User: The target is a DUF4258 domain-containing protein from Ectothiorhodospiraceae: MTKDGIGHPLGRGDATRLIHELARNADVTRIFSGHARQRMVERQVHADWVDQVLREGHVDQVRQENGSWRYRVVHVDPWGRTAVVTAIPDPLHLVIVTVTRSE
The starting design is a 90-residue minibinder: QERSVLMRLLIAAATREALEDLAERVTAALSPSKAEKFLEAADRGLGIIDRYGKTLSPEQVAQRMYVIFDAAIDENDPEVKRVLEAVARQ

Predicted structure:
Amino acid sequence: MTKDGIGHPLGRGDATRLIHELARNADVTRIFSGHARQRMVERQVHADWVDQVLREGHVDQVRQENGSWRYRVVHVDPWGRTAVVTAIPDPLHLVIVTVTRSE
Amino acid sequence: QERSVLMRLLIAAATREALEDLAERVTAALSPSKAEKFLEAADRGLGIIDRYGKTLSPEQVAQRMYVIFDAAIDENDPEVKRVLEAVARQ
């Protein structure tokens, strides 16, 4: 049985590896929620920073919300800490649920 | 634990024909721009049904679709909420 990251949660390490793979795959579509887009504008979070989090960050939190599993990916750079909450509904989509940044 | 109206509708729409019917009913009542977003989410939902519909339960399929629909539309928008509630009563 293969864990899919939605109905059966991935552990933090497995989720990190899958998200890195999906972030580097040109066939995978990133879907930014309206909330994520609003937060990026409010907090001046560049799309490049989100990309860096997805490619190089690590999952530090796994939580279930509304029947699906969400993975918070974090990355620290010299200017602060960026966190991206994601979901993986299928192998072709990476949903960006929300973005936070602290300095 | 209480499920959202959207989640309940998607559980009932975990087959290709059912999702197409749901999309027709919802988009007939939404403004054009919101209808377009709902249709885009529904197209992606059909792909999820094609991939998982024969192996996963309706609830499990709906959980995957819900993430996509929730990103595409604001379930709490007064127009969207009214339309989804009306369709759910049918």
Where do they meet?

Advisor: The binder's third and fourth helices lie against the target's strand residues I31, A87, H93 and V95 and the surrounding loops, including D4, I6, S33, N66, G67 and the P89 to P91 stretch. Nothing here is measured in a lab: the structures are computed, and every effect is a prediction. Each variant is compared with the reference, the best design so far.

User: Binder R44, in helix 3, rests against target I31 and H93, and binder I68, in helix 4, against target I31 and P89. Is predicted binding better after R44I and I68Q, or not?

Advisor: Not. It's far worse, and the binder has no reliable placement. Putting a polar amide between two nonpolar target residues is a likely cost, although the shorter side chain at 44 may contribute.

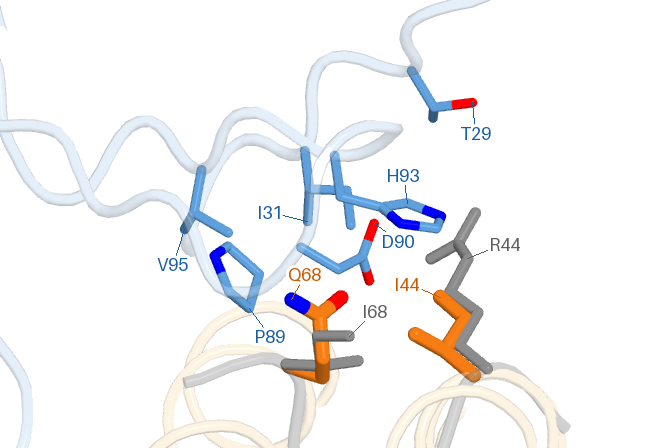
R44I and I68Q near target I31, P89 and H93, with old side chains in gray, new ones in orange and target residues in blue. These views use one predicted model apiece and draw its polar contacts as dashes; the text follows the consensus of the predictions, so the two can differ.

User: Binder R3 is in a loop, with no lasting target contact. Assuming the R3P variant were built, would it beat the reference at binding?

Advisor: Probably not; they'd be about even. Proline makes no steady contact either, and a loop near the chain's end can plausibly tolerate its rigidity. Binder Y66 gains a hydrogen bond to target N66, without evident benefit, so the swap is not kept.

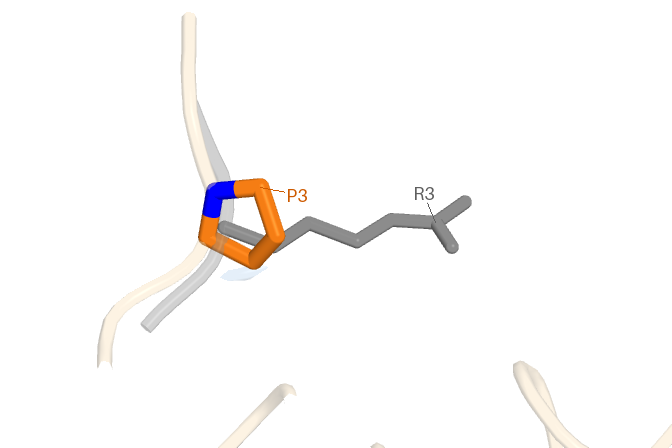
R3P, with no target residue close enough to be drawn.

User: In helix 4, binder Q63 touches target G67. Binder R64 forms a salt bridge with target D4, touches I6 and P89, and hydrogen-bonds to the P89 backbone. How should Q63R with R64A be ranked against the reference?

Advisor: Below the reference in predicted binding, with no dependable docked structure. Alanine can form neither of those polar links, and an arginine one position earlier points in a different direction, so it probably cannot substitute. The two effects can't be separated.

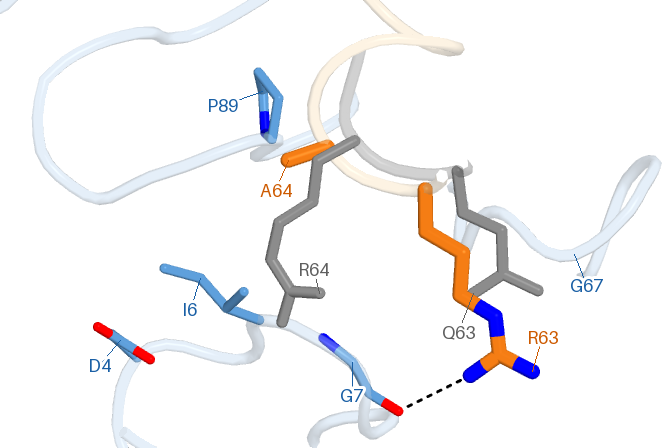
Q63R and R64A beside target D4, I6, G67 and P89.

User: Binder R51, in helix 3, lies against target P91, and binder A71, in helix 4, against target S33. Does the R51N and A71T variant enhance binding?

Advisor: No, it is predicted to reduce binding sharply, and the binder's position becomes uncertain. Asparagine may be too short to cover the proline, while branched threonine may crowd a spot that fits a methyl group.

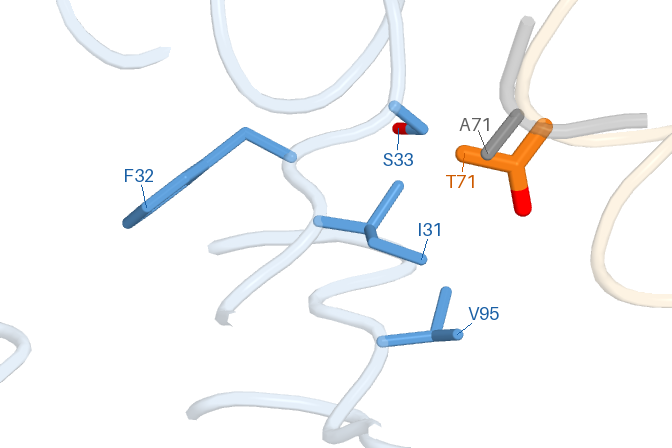
A71T near target I31, F32, S33 and V95.

User: Binder I48, in helix 3, only grazes target P89 and D90. Characterise the binding outcome of I48V.

Advisor: Impaired binding is predicted, and no convincing complex emerges. Such light contact hardly explains the loss from removing one carbon. Isoleucine may fill a gap at the edge of the interface or help hold the binder's helices together.

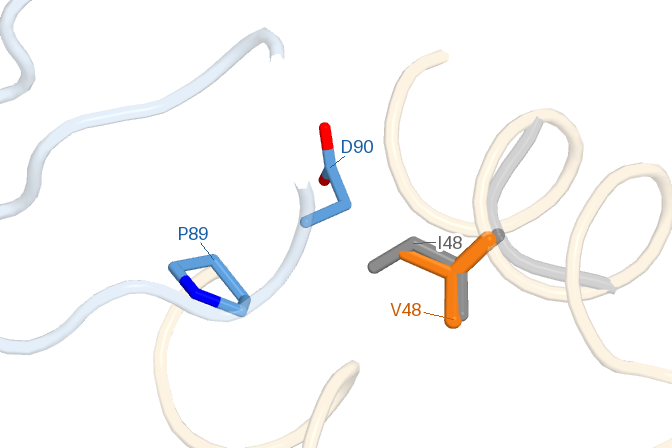
I48V next to target P89 and D90.

User: Take the same I48, at the fringe of that target loop. Is predicted binding better after I48T, or not?

Advisor: Not. It's much worse, again without a settled placement. Threonine has roughly valine's shape but carries a hydroxyl, so its steeper drop suggests that this position needs both size and nonpolar character.

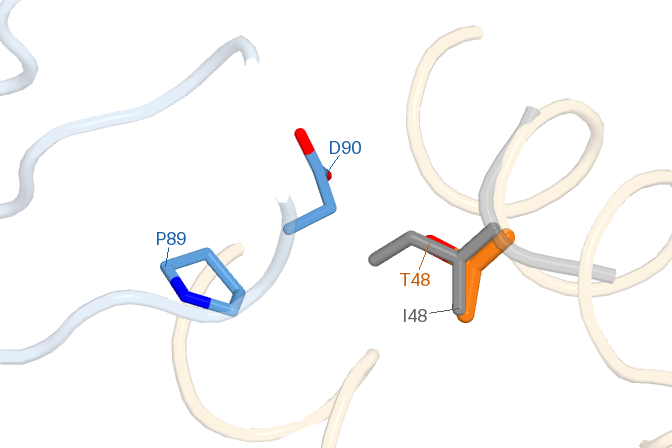
I48T next to target P89 and D90.

User: Binder I68 contacts target I31 and P89, and binder A71 contacts target S33. Would a variant with I68D and A71E beat the reference?

Advisor: Probably not; it would fall far short, and its docking is unresolved. Both swaps put a negative charge where a nonpolar side chain meets the target. Stripping water from carboxylates without a positive partner is costly, which is a likely reason.

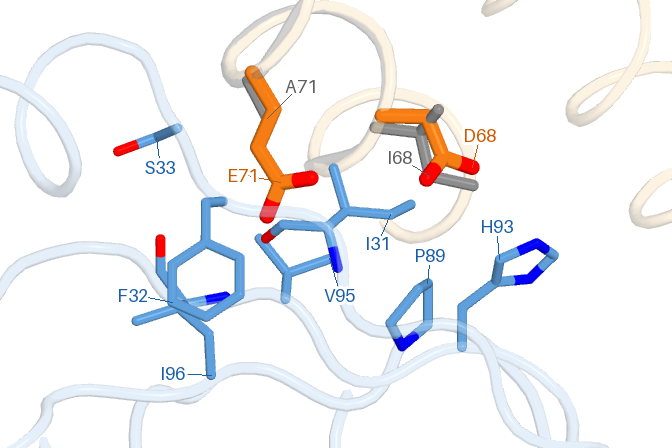
I68D and A71E, laid onto the earlier design's pose, near target I31, S33, P89 and V95.

User: Binder Q63 sits by target G67, and binder A71 by target S33. Where should Q63Y with A71D be ranked?

Advisor: Far below the reference in the predictions, with no trustworthy arrangement of the chains. Tyrosine may be too bulky for the target's loop, and aspartate adds size and charge at 71. Every variant altering A71 so far loses heavily, which suggests a tight fit, but each carries a second swap.

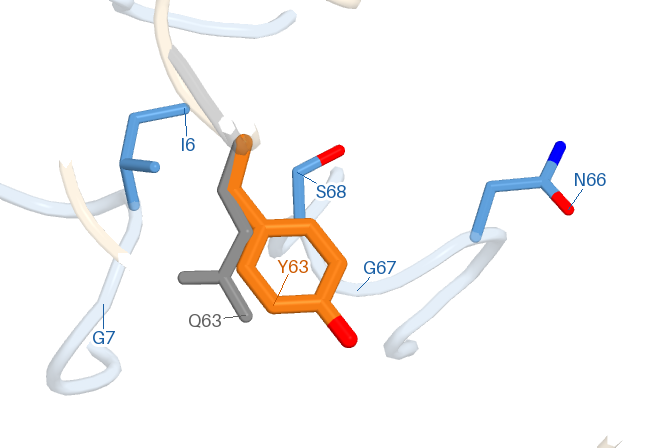
Q63Y, laid onto the earlier design's pose, near target N66, G67 and S68.

User: In helix 3, binder R44 touches target I31 and H93, and binder Y52 touches target D90. Do R44P and Y52F enhance binding?

Advisor: No, they are expected to reduce it, and the binding geometry is left in doubt. Proline lacks the backbone NH that a helix uses for hydrogen bonding, so it may distort helix 3. Phenylalanine keeps the ring at 52 but loses a hydroxyl that could suit the acidic neighbour.

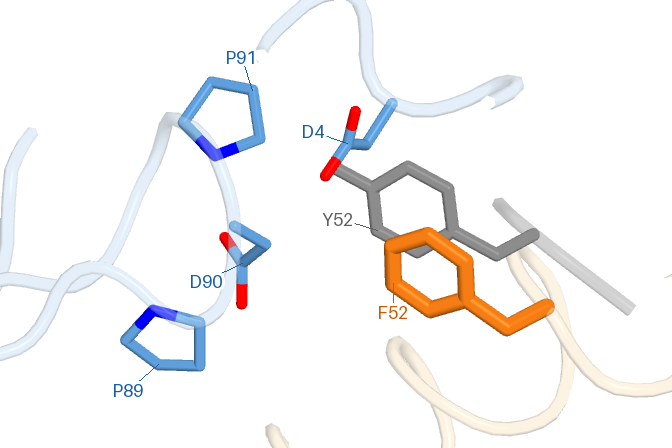
Y52F near target D4, P89, D90 and P91.

User: Binder A72, in helix 4, has no persistent contact with the target. Characterise the binding outcome of A72F.

Advisor: Improved binding is predicted, and this becomes the reference. F72 reaches target I31, probably covering nonpolar surface that alanine is too small to touch. Binder R44 gives up its contact with I31 and hydrogen-bonds to target H93, which binder I68 now touches too.

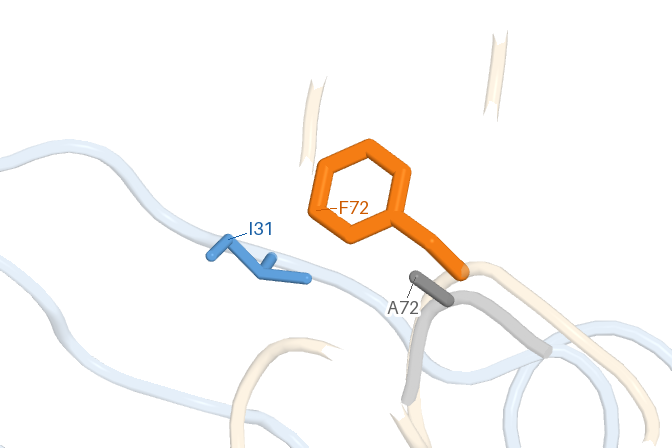
A72F beside target I31.

User: With F72 in place, binder Q63 still touches target G67, and binder R64 engages target D4, I6 and P89. Is predicted binding better after Q63L and R64F, or not?

Advisor: Not. It's far worse, and the binder finds no clear seat. Neither new side chain can form a salt bridge or donate a hydrogen bond. Added nonpolar bulk seems a poor match for an aspartate and exposed backbone, though neither swap can be blamed alone.

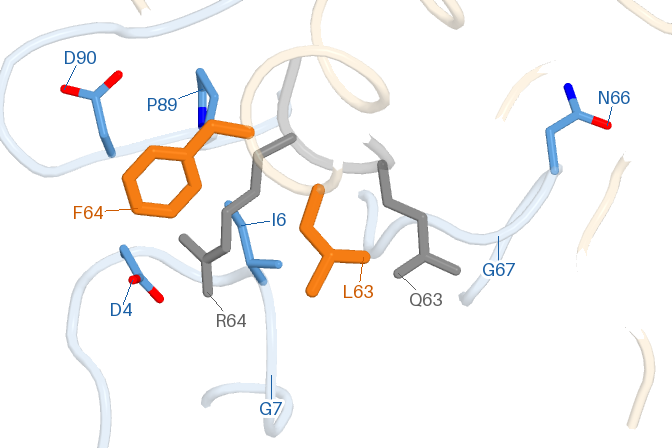
Q63L and R64F near target D4, I6, G67 and P89.

User: Binder R44 now hydrogen-bonds to target H93. If the R44L variant were built, would it beat the reference?

Advisor: Probably not; it would fall short. L44 touches H93 but cannot hydrogen-bond to it. Binder I48 gains contact with target D90, yet binder V67 loses target P89, and binder I68 loses target I31 and H93. Arginine's length and polar tip may help keep helix 4 seated.

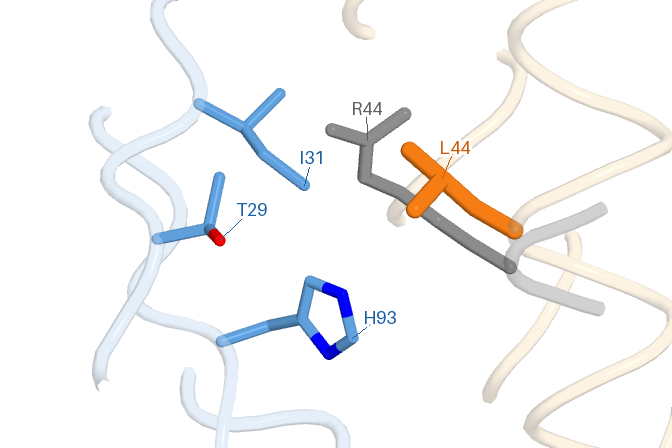
R44L near target T29, I31 and H93.

User: Binder R51 leans on target P91, and binder Y52 on target D90. How should R51Y with Y52H be ranked against the reference?

Advisor: Well below it in predicted binding, with no credible placement. The pair trades a flexible, positive side chain near an acidic loop for a rigid ring, and shrinks the ring at 52. Either could spoil the fit.

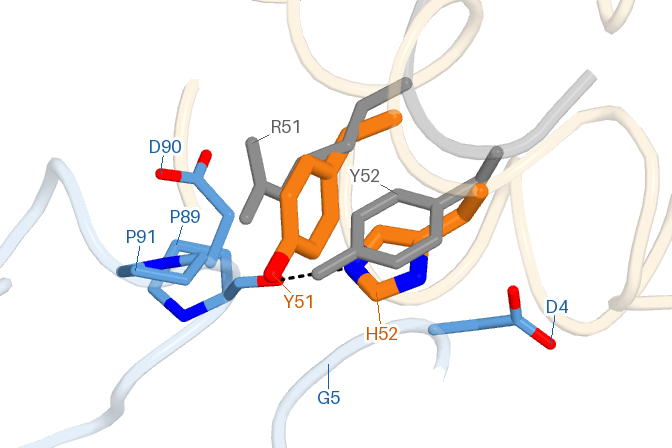
R51Y and Y52H near target D4, D90 and P91.

User: Binder M7, in helix 1, makes no steady target contact, while binder I68 touches target I31, P89 and H93. Does the M7H and I68F variant enhance binding?

Advisor: Yes, it is predicted to enhance binding greatly, and both swaps join F72 in the new reference. H7 reaches target G67, and F68 meets the same three residues as isoleucine. Binder R44 regains target I31 and binder I48 settles against target P89 and D90, while binder R64 loses its packing against target I6. The broad ring plausibly fills the nonpolar patch more completely, but H7 may share the credit.

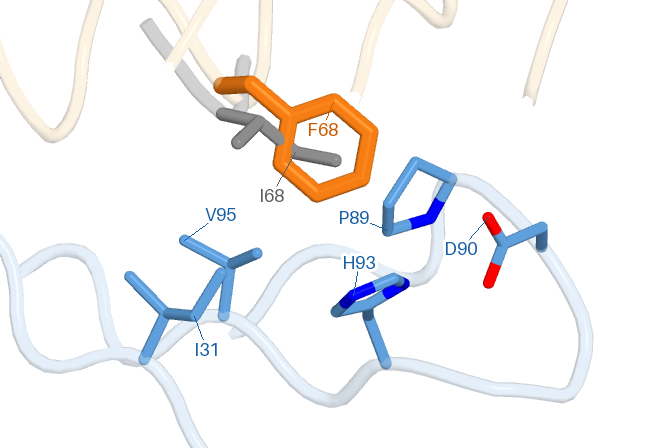
I68F among target I31, P89, H93 and V95.

User: Binder V61, in helix 4, has no regular contact with the target. Characterise the binding outcome of V61I.

Advisor: Essentially unchanged binding is predicted, so V61 stays. Isoleucine also remains out of contact, as might be expected of a conservative swap away from the interface. Binder Y52 picks up target G5, while binder L56 lets go of target T2.

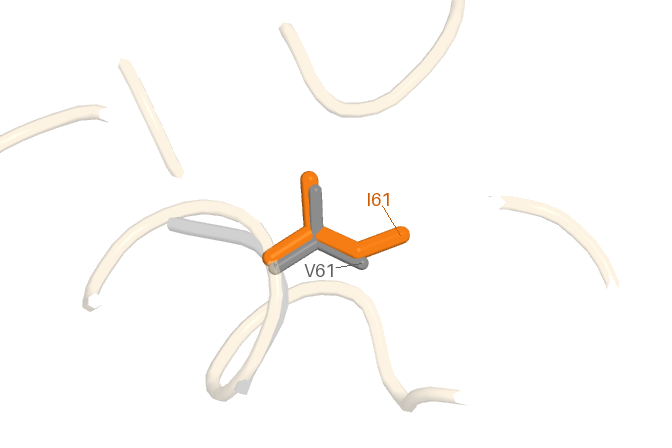
V61I, with no target residue near enough to be drawn.

User: Binder F68 lies against target I31, P89 and H93. Is predicted binding better after F68Q, or not?

Advisor: Not. It's far worse, with no well-defined complex. This swap comes alone, so the loss traces to position 68. Glutamine has some reach, but its amide probably cannot replace a ring against nonpolar surface.

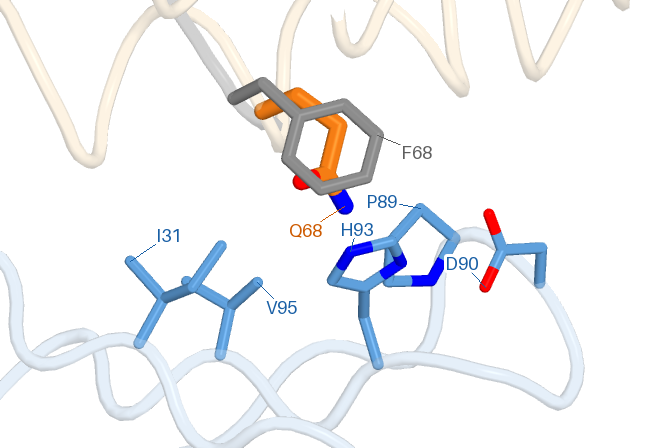
F68Q, laid onto the earlier design's pose, near target I31, P89 and H93.

User: Starting again from F68 and those three target contacts, would the F68S variant beat the reference?

Advisor: Probably not; it would fall a long way short, and its placement is unreliable. Serine is small and polar, so it likely leaves the patch uncovered. That fits the losses seen with glutamine and aspartate here.

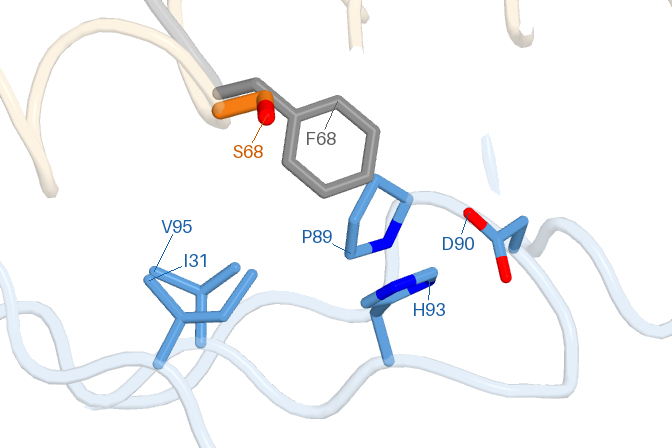
F68S near target I31, P89, H93 and V95.

User: Which design comes out best overall?

Advisor: The one carrying M7H, I68F and A72F, which has a confidently modelled interface and is predicted to bind far better than the start: QERSVLHRLLIAAATREALEDLAERVTAALSPSKAEKFLEAADRGLGIIDRYGKTLSPEQVAQRMYVFFDAFIDENDPEVKRVLEAVARQ

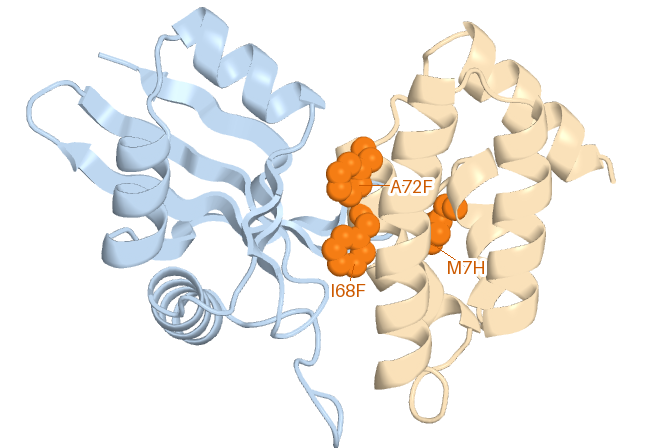
The whole final complex, with the target in pale blue, the binder in pale orange and the side chains that differ from the start as orange spheres.

User: What does this target want from a binder?

Advisor: The predictions favor a nonpolar centre on helix 4. Binder V67 covers target A87, P89 and V95, F68 covers target I31, P89 and H93, and F72 adds to the cover on I31. Position 71 appears to suit alanine, which sits against target S33 and forms a backbone hydrogen bond with target G34. In helix 3, isoleucine at 48 is preferred to valine or threonine, and arginine at 44 to leucine.

Around that centre, the final model uses polar side chains. Binder R64 hydrogen-bonds to the backbone of target I6 and P89, Q63 to that of target G67, and binder D70 forms a salt bridge with target R70. Binder H7 touches target G67, while R51 and Y52 line the target's D90 and P91, though no variant isolates these edge residues.

The predictions argue most clearly against polar side chains at 68 and smaller ones at 48. On the weaker evidence of paired swaps, they also discourage bulk or charge at 71, proline in helix 3 and losing the arginine at 64.